Designing a minibinder against a DMP19 domain protein

The target is the DNA mimic protein DMP19 C-terminal domain-containing protein from Planctomycetota.

Target sequence: MNDPSTIVAERFDRIVADMASNGCARPDDLAENDRTIYYIVSTRCEMDMGGFNSVFDQLLSESELEYLITCLNRLHATSLANAFSRAHEALRAVRFFDDNGGADNMISDFDRADGTGLLEAIEEELRAGEELWMLDSTLAVLP

Starting binder: MEVLLREIRPGIYFLTLSAPRADGSGIIRYNYPLANVDLDDVEWLEEQRREAVEVFREIIREQ

Predicted starting complex, target first:
Amino acid sequence: MNDPSTIVAERFDRIVADMASNGCARPDDLAENDRTIYYIVSTRCEMDMGGFNSVFDQLLSESELEYLITCLNRLHATSLANAFSRAHEALRAVRFFDDNGGADNMISDFDRADGTGLLEAIEEELRAGEELWMLDSTLAVLP
Amino acid sequence: MEVLLREIRPGIYFLTLSAPRADGSGIIRYNYPLANVDLDDVEWLEEQRREAVEVFREIIREQ
């Protein structure tokens, strides 16, 4: 099978299984290209489940978002990197990452960050372009 | 500390752990991966939960 989406999905599943087998290796311990696949695939899965709210409430810390942006730029996915950078700026404008008082506050903080509809508009831009889901040809050939 | 079991794609589960940082500067979060999940195996799931908490406590201490 040489279908890129199948190759990437199988590699992602192997990365997660290996992390689990090693007693929960942290993403920081992954080789660079595996770490790239880990974050890109997990982010698009999270986007499918609940959009940016799910991504920022459940998956990515601020530093992980910064790493994702770095990965996207390294892959020359500049439209994607720009979208996540604008989302990062919107979140920082309301101090989303600085003012978390606990898990119960995350939805309230996201609602505050998206008070002008900017995050929703960026999210719709990403869904309309499907660019995050189209990276598989690039990811499938990473060594 | 909060612990939430999530299926992020078919057959792939994370235990998502979160806690306030000790200095009050936000939330620290960690996604502990699970493989070969059987949702009916309560005893195994509790073992995984305990293991995930131990790893997360070590991560918090490194902060």

Every structure here is computed rather than measured, as is every call on whether a swap strengthens, weakens or preserves binding.

1. With Leu4Tyr and Ser18Ile, predicted affinity stays about level with the starting design. Binder position 4 only grazes the target's Gln58 with either side chain, and position 18 loses a faint touch on the target's Ala103. Neither larger residue finds a real partner, and the starting design stays.

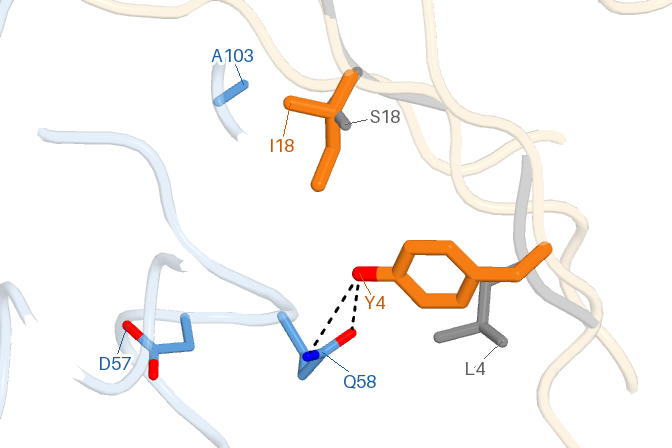
Leu4Tyr and Ser18Ile near Asp57, Gln58 and Ala103, with old side chains in gray, new ones in orange and target residues in blue. The close-ups each come from a single predicted structure, whose polar contacts are dashed; the text follows the consensus of the predictions, so the two can differ.

2. Introduce Arg6Asn and Tyr30Met and you get a steep decline in predicted binding. The model cannot place this variant reliably. The binder's Arg6, on its first strand, had formed a salt bridge with the target's Glu46 and leaned on Gln58, while Tyr30 made only light contact. Short, neutral asparagine cannot supply that bridge, a plausible cause, though the two swaps are not separated.

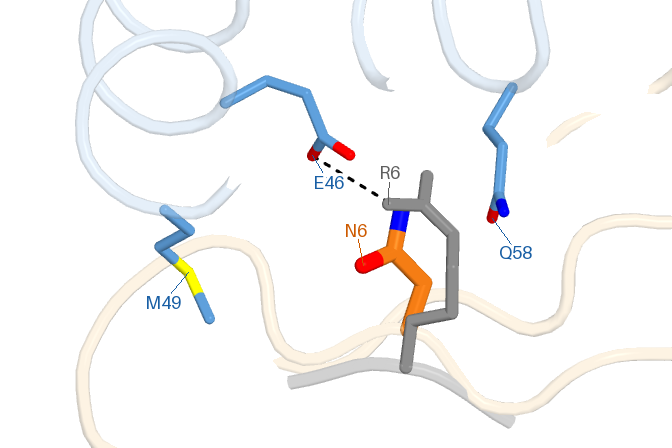
Arg6Asn with the target's Glu46, Met49 and Gln58.

3. The predicted verdict on Glu7Gly with Ile27Lys is an improved binder. Position 7 hardly meets the target before or after. On the third strand, Ile27 lay against the target's loop residues Asn100 and Gly102, and lysine keeps only Gly102. Removing an acid and adding a base may suit this acidic target, and both swaps carry forward.

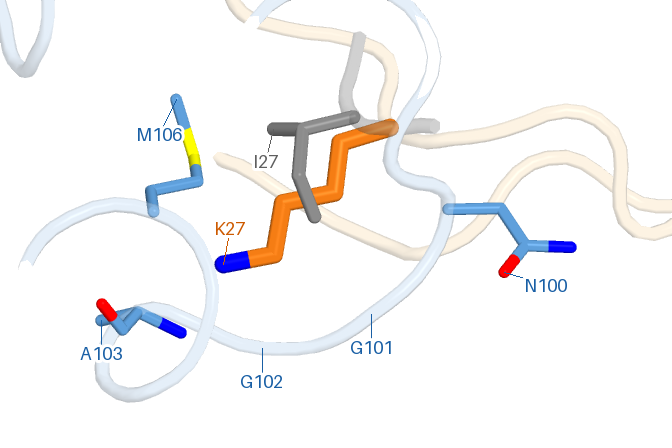
Ile27Lys beside the target's Asn100, Gly101, Gly102 and Ala103.

4. For Thr16Gln with Tyr32Leu, predicted affinity falls sharply from the best design so far, and the binding mode becomes uncertain. The binder's Thr16 and Tyr32 had only brushed the target's Gln58 and Cys24, respectively. Such light contacts don't explain the loss.

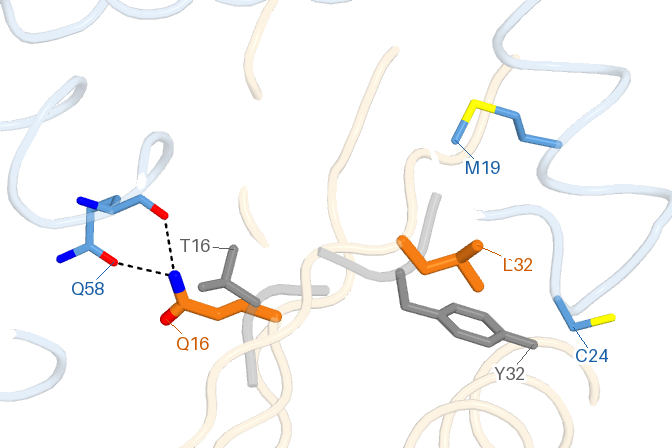
Thr16Gln and Tyr32Leu with the target's Met19, Cys24 and Gln58.

5. Make Arg6Trp and Glu62Ser and modelled binding drops heavily, leaving no dependable picture of the complex. The swaps remove the charges behind two salt bridges, from binder Arg6 to target Glu46 and from Glu62, on the binder's helix, to target Arg26. Either loss could contribute.

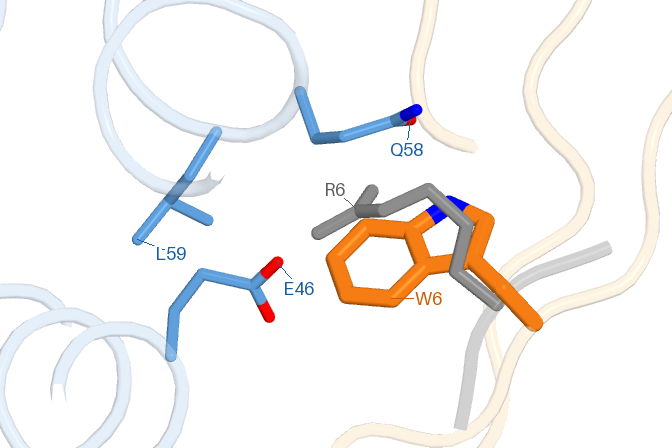
Arg6Trp near the target's Glu46, Gln58 and Leu59.

6. Phe14Met with Lys27Arg comes out as a weaker binder in the prediction. Methionine keeps the second strand's contacts with the target's Tyr38 and Leu59, while Arg27 leaves the target's Gly102 for a backbone hydrogen bond with Asp104. A flat, rigid ring may fill position 14 better than a flexible chain, but this step cannot assign the blame.

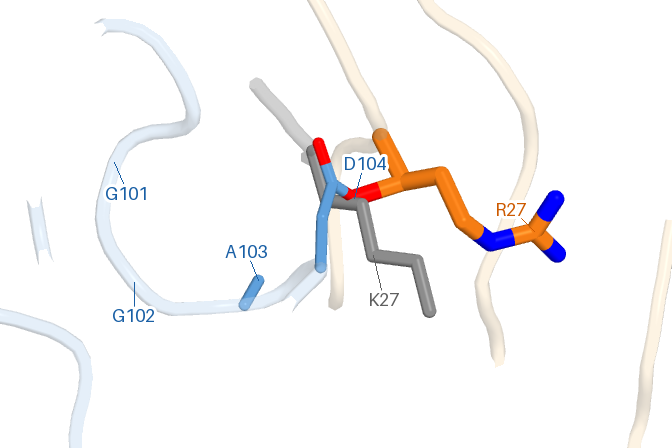
Lys27Arg beside the target's Gly101, Gly102, Ala103 and Asp104.

7. With Arg29Leu, predicted affinity rises above the best design so far. On the third strand, arginine had hydrogen bonded to the target backbone at Asp57, Gln58 and Leu60. Leucine instead nestles against Gln58, Leu59 and Leu60, and the binder's Lys27 picks up the bond to Asp57. Burying a nonpolar side chain beside two leucines probably pays better than holding a charge there. The swap is kept.

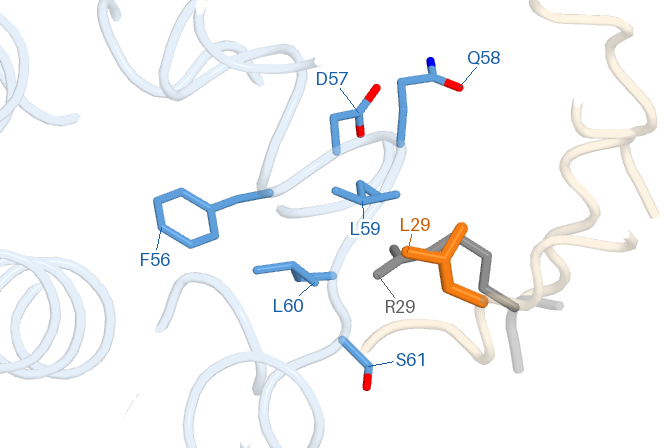
Arg29Leu against the target's Asp57, Gln58, Leu59 and Leu60.

8. Swap in Asn31Glu and the result is a large decline in computed binding, with no trustworthy placement. The binder's Asn31 had hydrogen bonded to the target backbone at Gln58 and Leu59. Glutamate is longer, negatively charged and unable to donate a hydrogen bond, so it probably cannot take over.

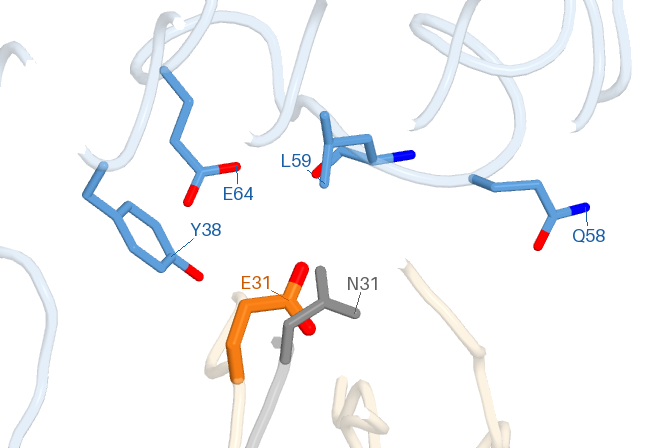
Asn31Glu with the target's Tyr38, Gln58, Leu59 and Glu64.

9. The model rates Ala35Thr a roughly equivalent binder. Alanine rests on the target's helical Ala17, and threonine also reaches Val16. There seems to be room for a slightly larger side chain but little reward, so alanine stays.

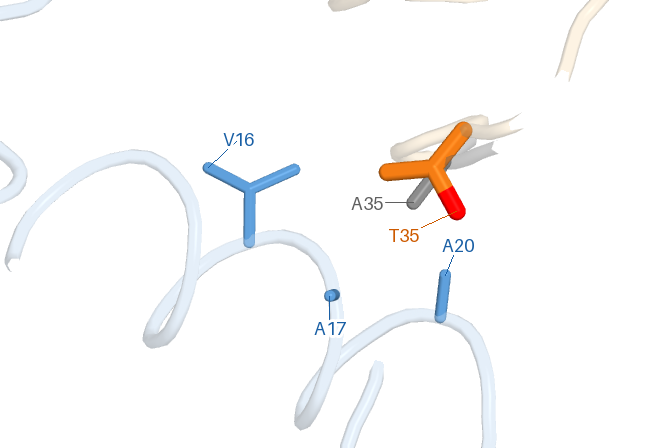
Ala35Thr facing the target's Val16, Ala17 and Ala20.

10. For Thr16Ile with Leu29Phe, expected affinity falls a long way, and the model finds no convincing arrangement. Both original residues sat against the target's Gln58, with Leu29 also covering Leu59 and Leu60. Two bulkier side chains may overcrowd this patch, although either could be responsible alone.

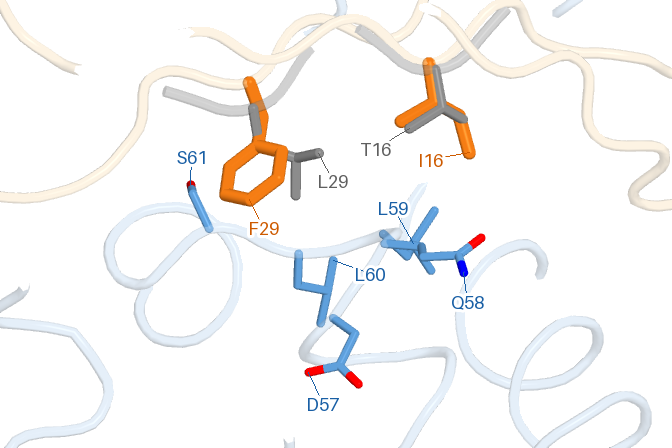
Thr16Ile and Leu29Phe around the target's Gln58, Leu59 and Leu60.

11. Introduce Ile8Asn and you get much weaker predicted binding. The binder's Ile8 sat loosely among the target's Phe12, Cys45, Glu46 and Met49. Asparagine hydrogen bonds to Glu46 and the Ser42 backbone, while the binder's Leu29 loses touch with the target's Leu59. The new bonds probably don't repay the cost of putting a polar group in largely greasy surroundings.

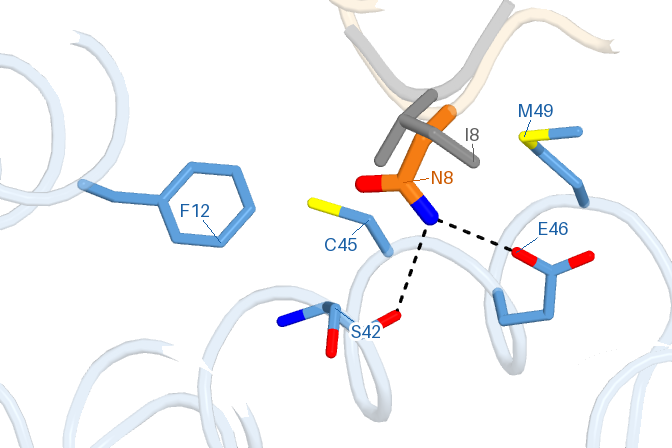
Ile8Asn among the target's Phe12, Ser42, Cys45, Glu46 and Met49.

12. The computed verdict on Ala35Pro is an impaired binder. Proline keeps the target's Ala17 and adds Val16 and Ala20, so lost contact is not the explanation. Since threonine was tolerated, proline's rigid backbone and missing amide hydrogen may sit badly in this strand.

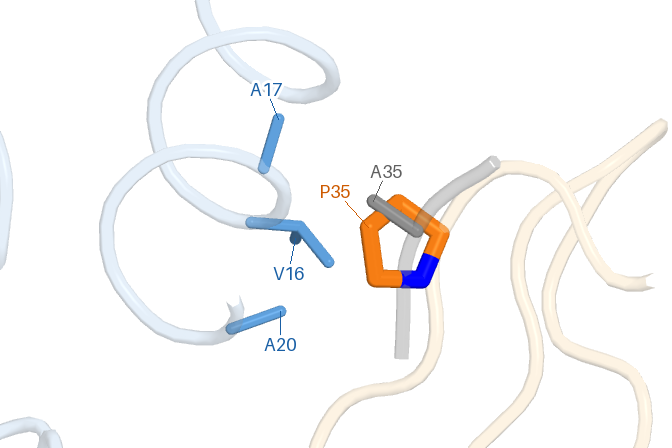
Ala35Pro facing the target's Val16, Ala17 and Ala20.

13. With Arg9Gln, predicted affinity plunges. The binder's Arg9 lay on the target's Phe12 and formed a salt bridge with Asp13. Glutamine still touches Phe12 and reaches Cys45, but the bridge is gone, and the binder's Ile12 comes away from Asp13. Charge appears to matter more here than packing alone.

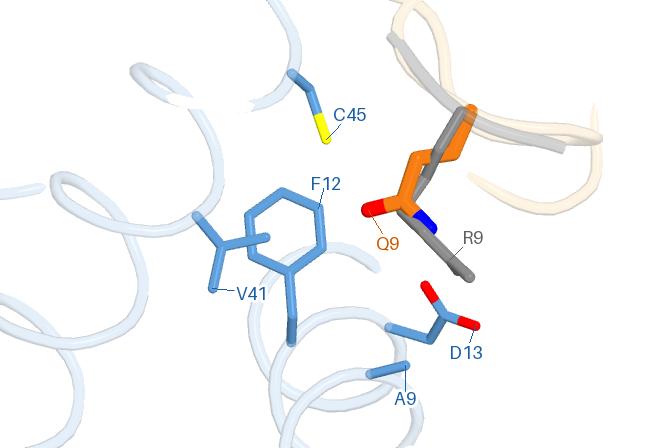
Arg9Gln near the target's Phe12, Asp13 and Cys45.

14. Combine Leu4Tyr with Glu62Phe and modelled binding declines. Tyr4 now packs and hydrogen bonds with the target's Gln58, but Phe62 gives up the salt bridge to the target's Arg26 and finds no lasting partner. That bridge is the likelier cause, as Tyr4 was part of a neutral pair in step 1.

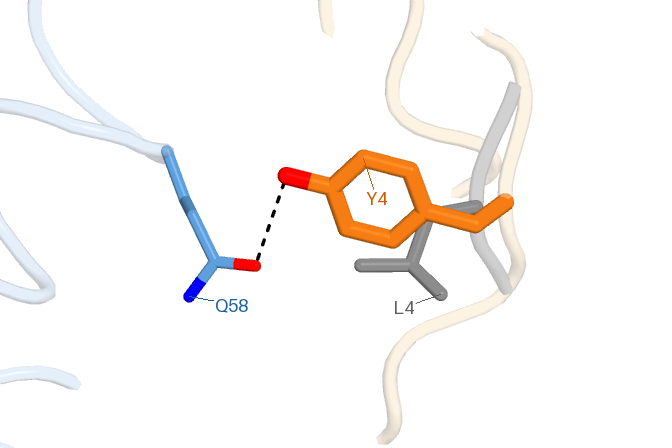
Leu4Tyr beside the target's Gln58.

15. Arg6Glu with Tyr30Phe is predicted to make a poorer binder. Glu6 touches the target's Met49 but puts a negative charge beside Glu46, turning attraction into likely repulsion. Phe30 lacks the hydroxyl that by now bonds Tyr30 to the target's Ala25 backbone. Both changes could hurt.

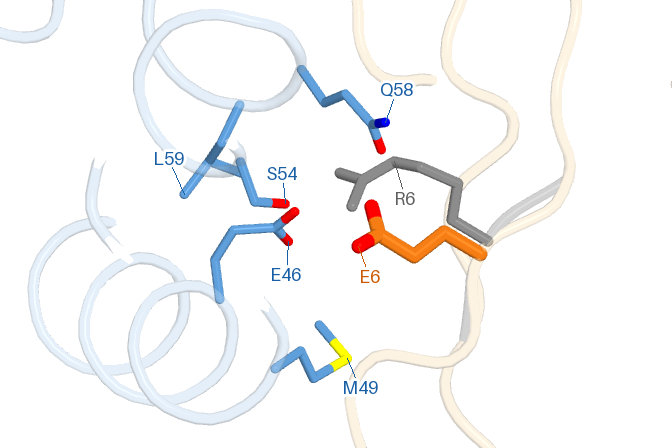
Arg6Glu near the target's Glu46, Met49 and Gln58.

16. For Tyr30Phe with Tyr32Pro, computed affinity falls below the best design so far. Both new residues settle on the target's Cys24, giving up Tyr30's hydrogen bond and Tyr32's packing at Ala25. The missing hydroxyl may matter again, and proline may also strain the binder's third strand.

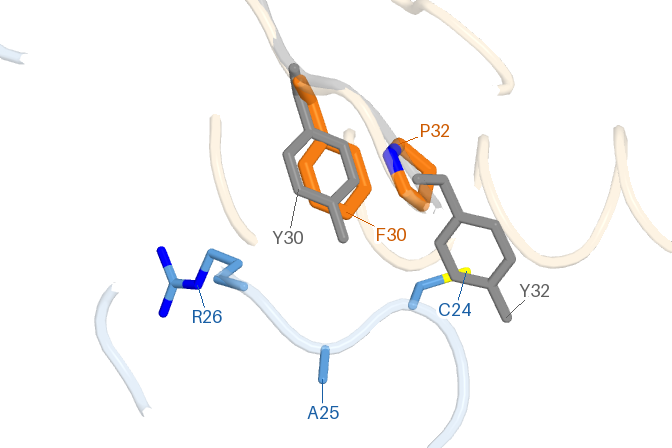
Tyr30Phe and Tyr32Pro along the target's Cys24, Ala25 and Arg26.

17. Put Ile59Gln and Glu62Ser into the binder's helix and predicted binding weakens. Ile59 had rested against the target's Arg26 while Glu62 paired with its charge. Gln59 offers a hydrogen bond and Ser62 makes no stable contact, which seems a poor trade for packing plus a salt bridge.

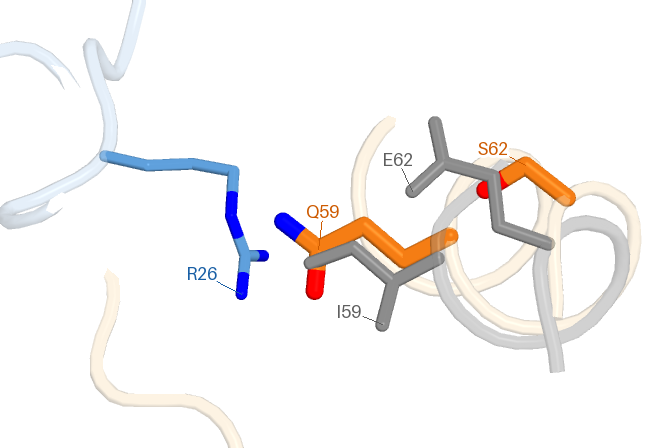
Ile59Gln and Glu62Ser with the target's Arg26.

18. The model judges Leu4Lys with Ser25Lys a stronger binder. Where leucine only skimmed the target's Gln58, Lys4 forms a salt bridge with Asp104. Lys25, in a binder loop, stays in faint contact with the target's Phe97 and Asp98. The bridge is the visible gain, but added positive charge at either site could help, and both swaps are kept.

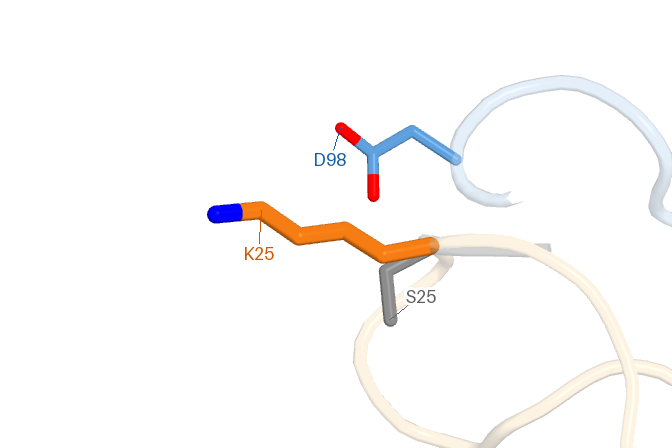
Ser25Lys near the target's Asp98.

19. With Arg6Lys, predicted affinity falls from the best design so far. Lysine keeps the salt bridge to the target's Glu46 and the hydrogen bond to the Gln58 backbone, but its packing shifts from Gln58 to Glu46 and Met49. Charge alone seems insufficient, and arginine's broad, flat tip may fit better.

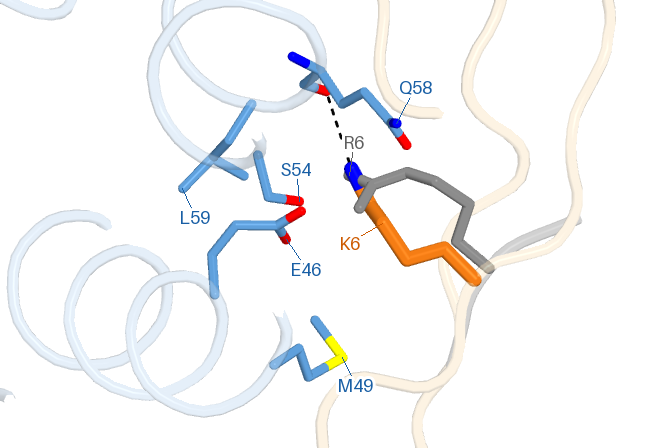
Arg6Lys with the target's Glu46, Met49 and Gln58.

The best design overall comes from step 18 and carries Leu4Lys, Glu7Gly, Ser25Lys, Ile27Lys and Arg29Leu. It is predicted to bind far better than the starting design, with a confidently modelled interface.

Final binder: MEVKLRGIRPGIYFLTLSAPRADGKGKILYNYPLANVDLDDVEWLEEQRREAVEVFREIIREQ

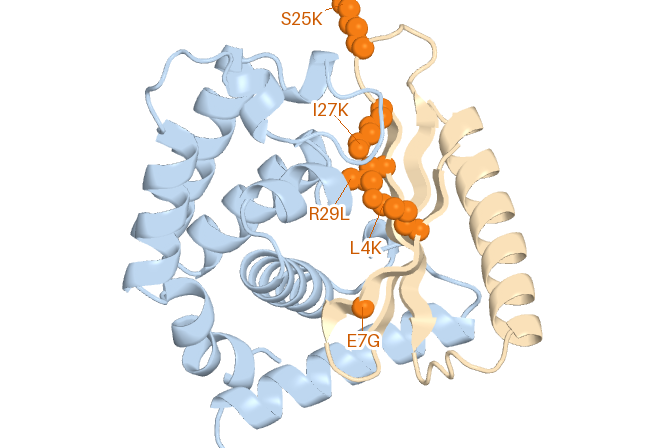
The final complex, with the target in pale blue, the binder in pale orange and side chains that differ from the start as orange spheres.

So what does this target want? The predictions favor positive charge facing its acidic residues, above all binder Arg6 at target Glu46 and binder Arg9 at target Asp13. The binder's Lys4 and Lys27 add salt bridges to Asp104 and Asp57 in the final model, though neither was tried alone. The target's Arg26 calls for the opposite charge, and it appears well served by the binder's Glu62 with Ile59 alongside.

Between these charges, the predictions favor nonpolar side chains at binder positions 8 and 29: isoleucine near the target's Cys45, and leucine on its Gln58 to Leu60 stretch. Binder Asn31 is worth keeping for its hydrogen bonds to the target backbone, and so, on evidence from paired swaps only, are Phe14, Thr16, Tyr30 and Tyr32.

On the binder, the predictions argue against replacing either key arginine, placing an acid at 6 or 31, making position 8 polar or putting proline at 35. Extra contacts are no guarantee, since several swaps gain them and still lose predicted affinity.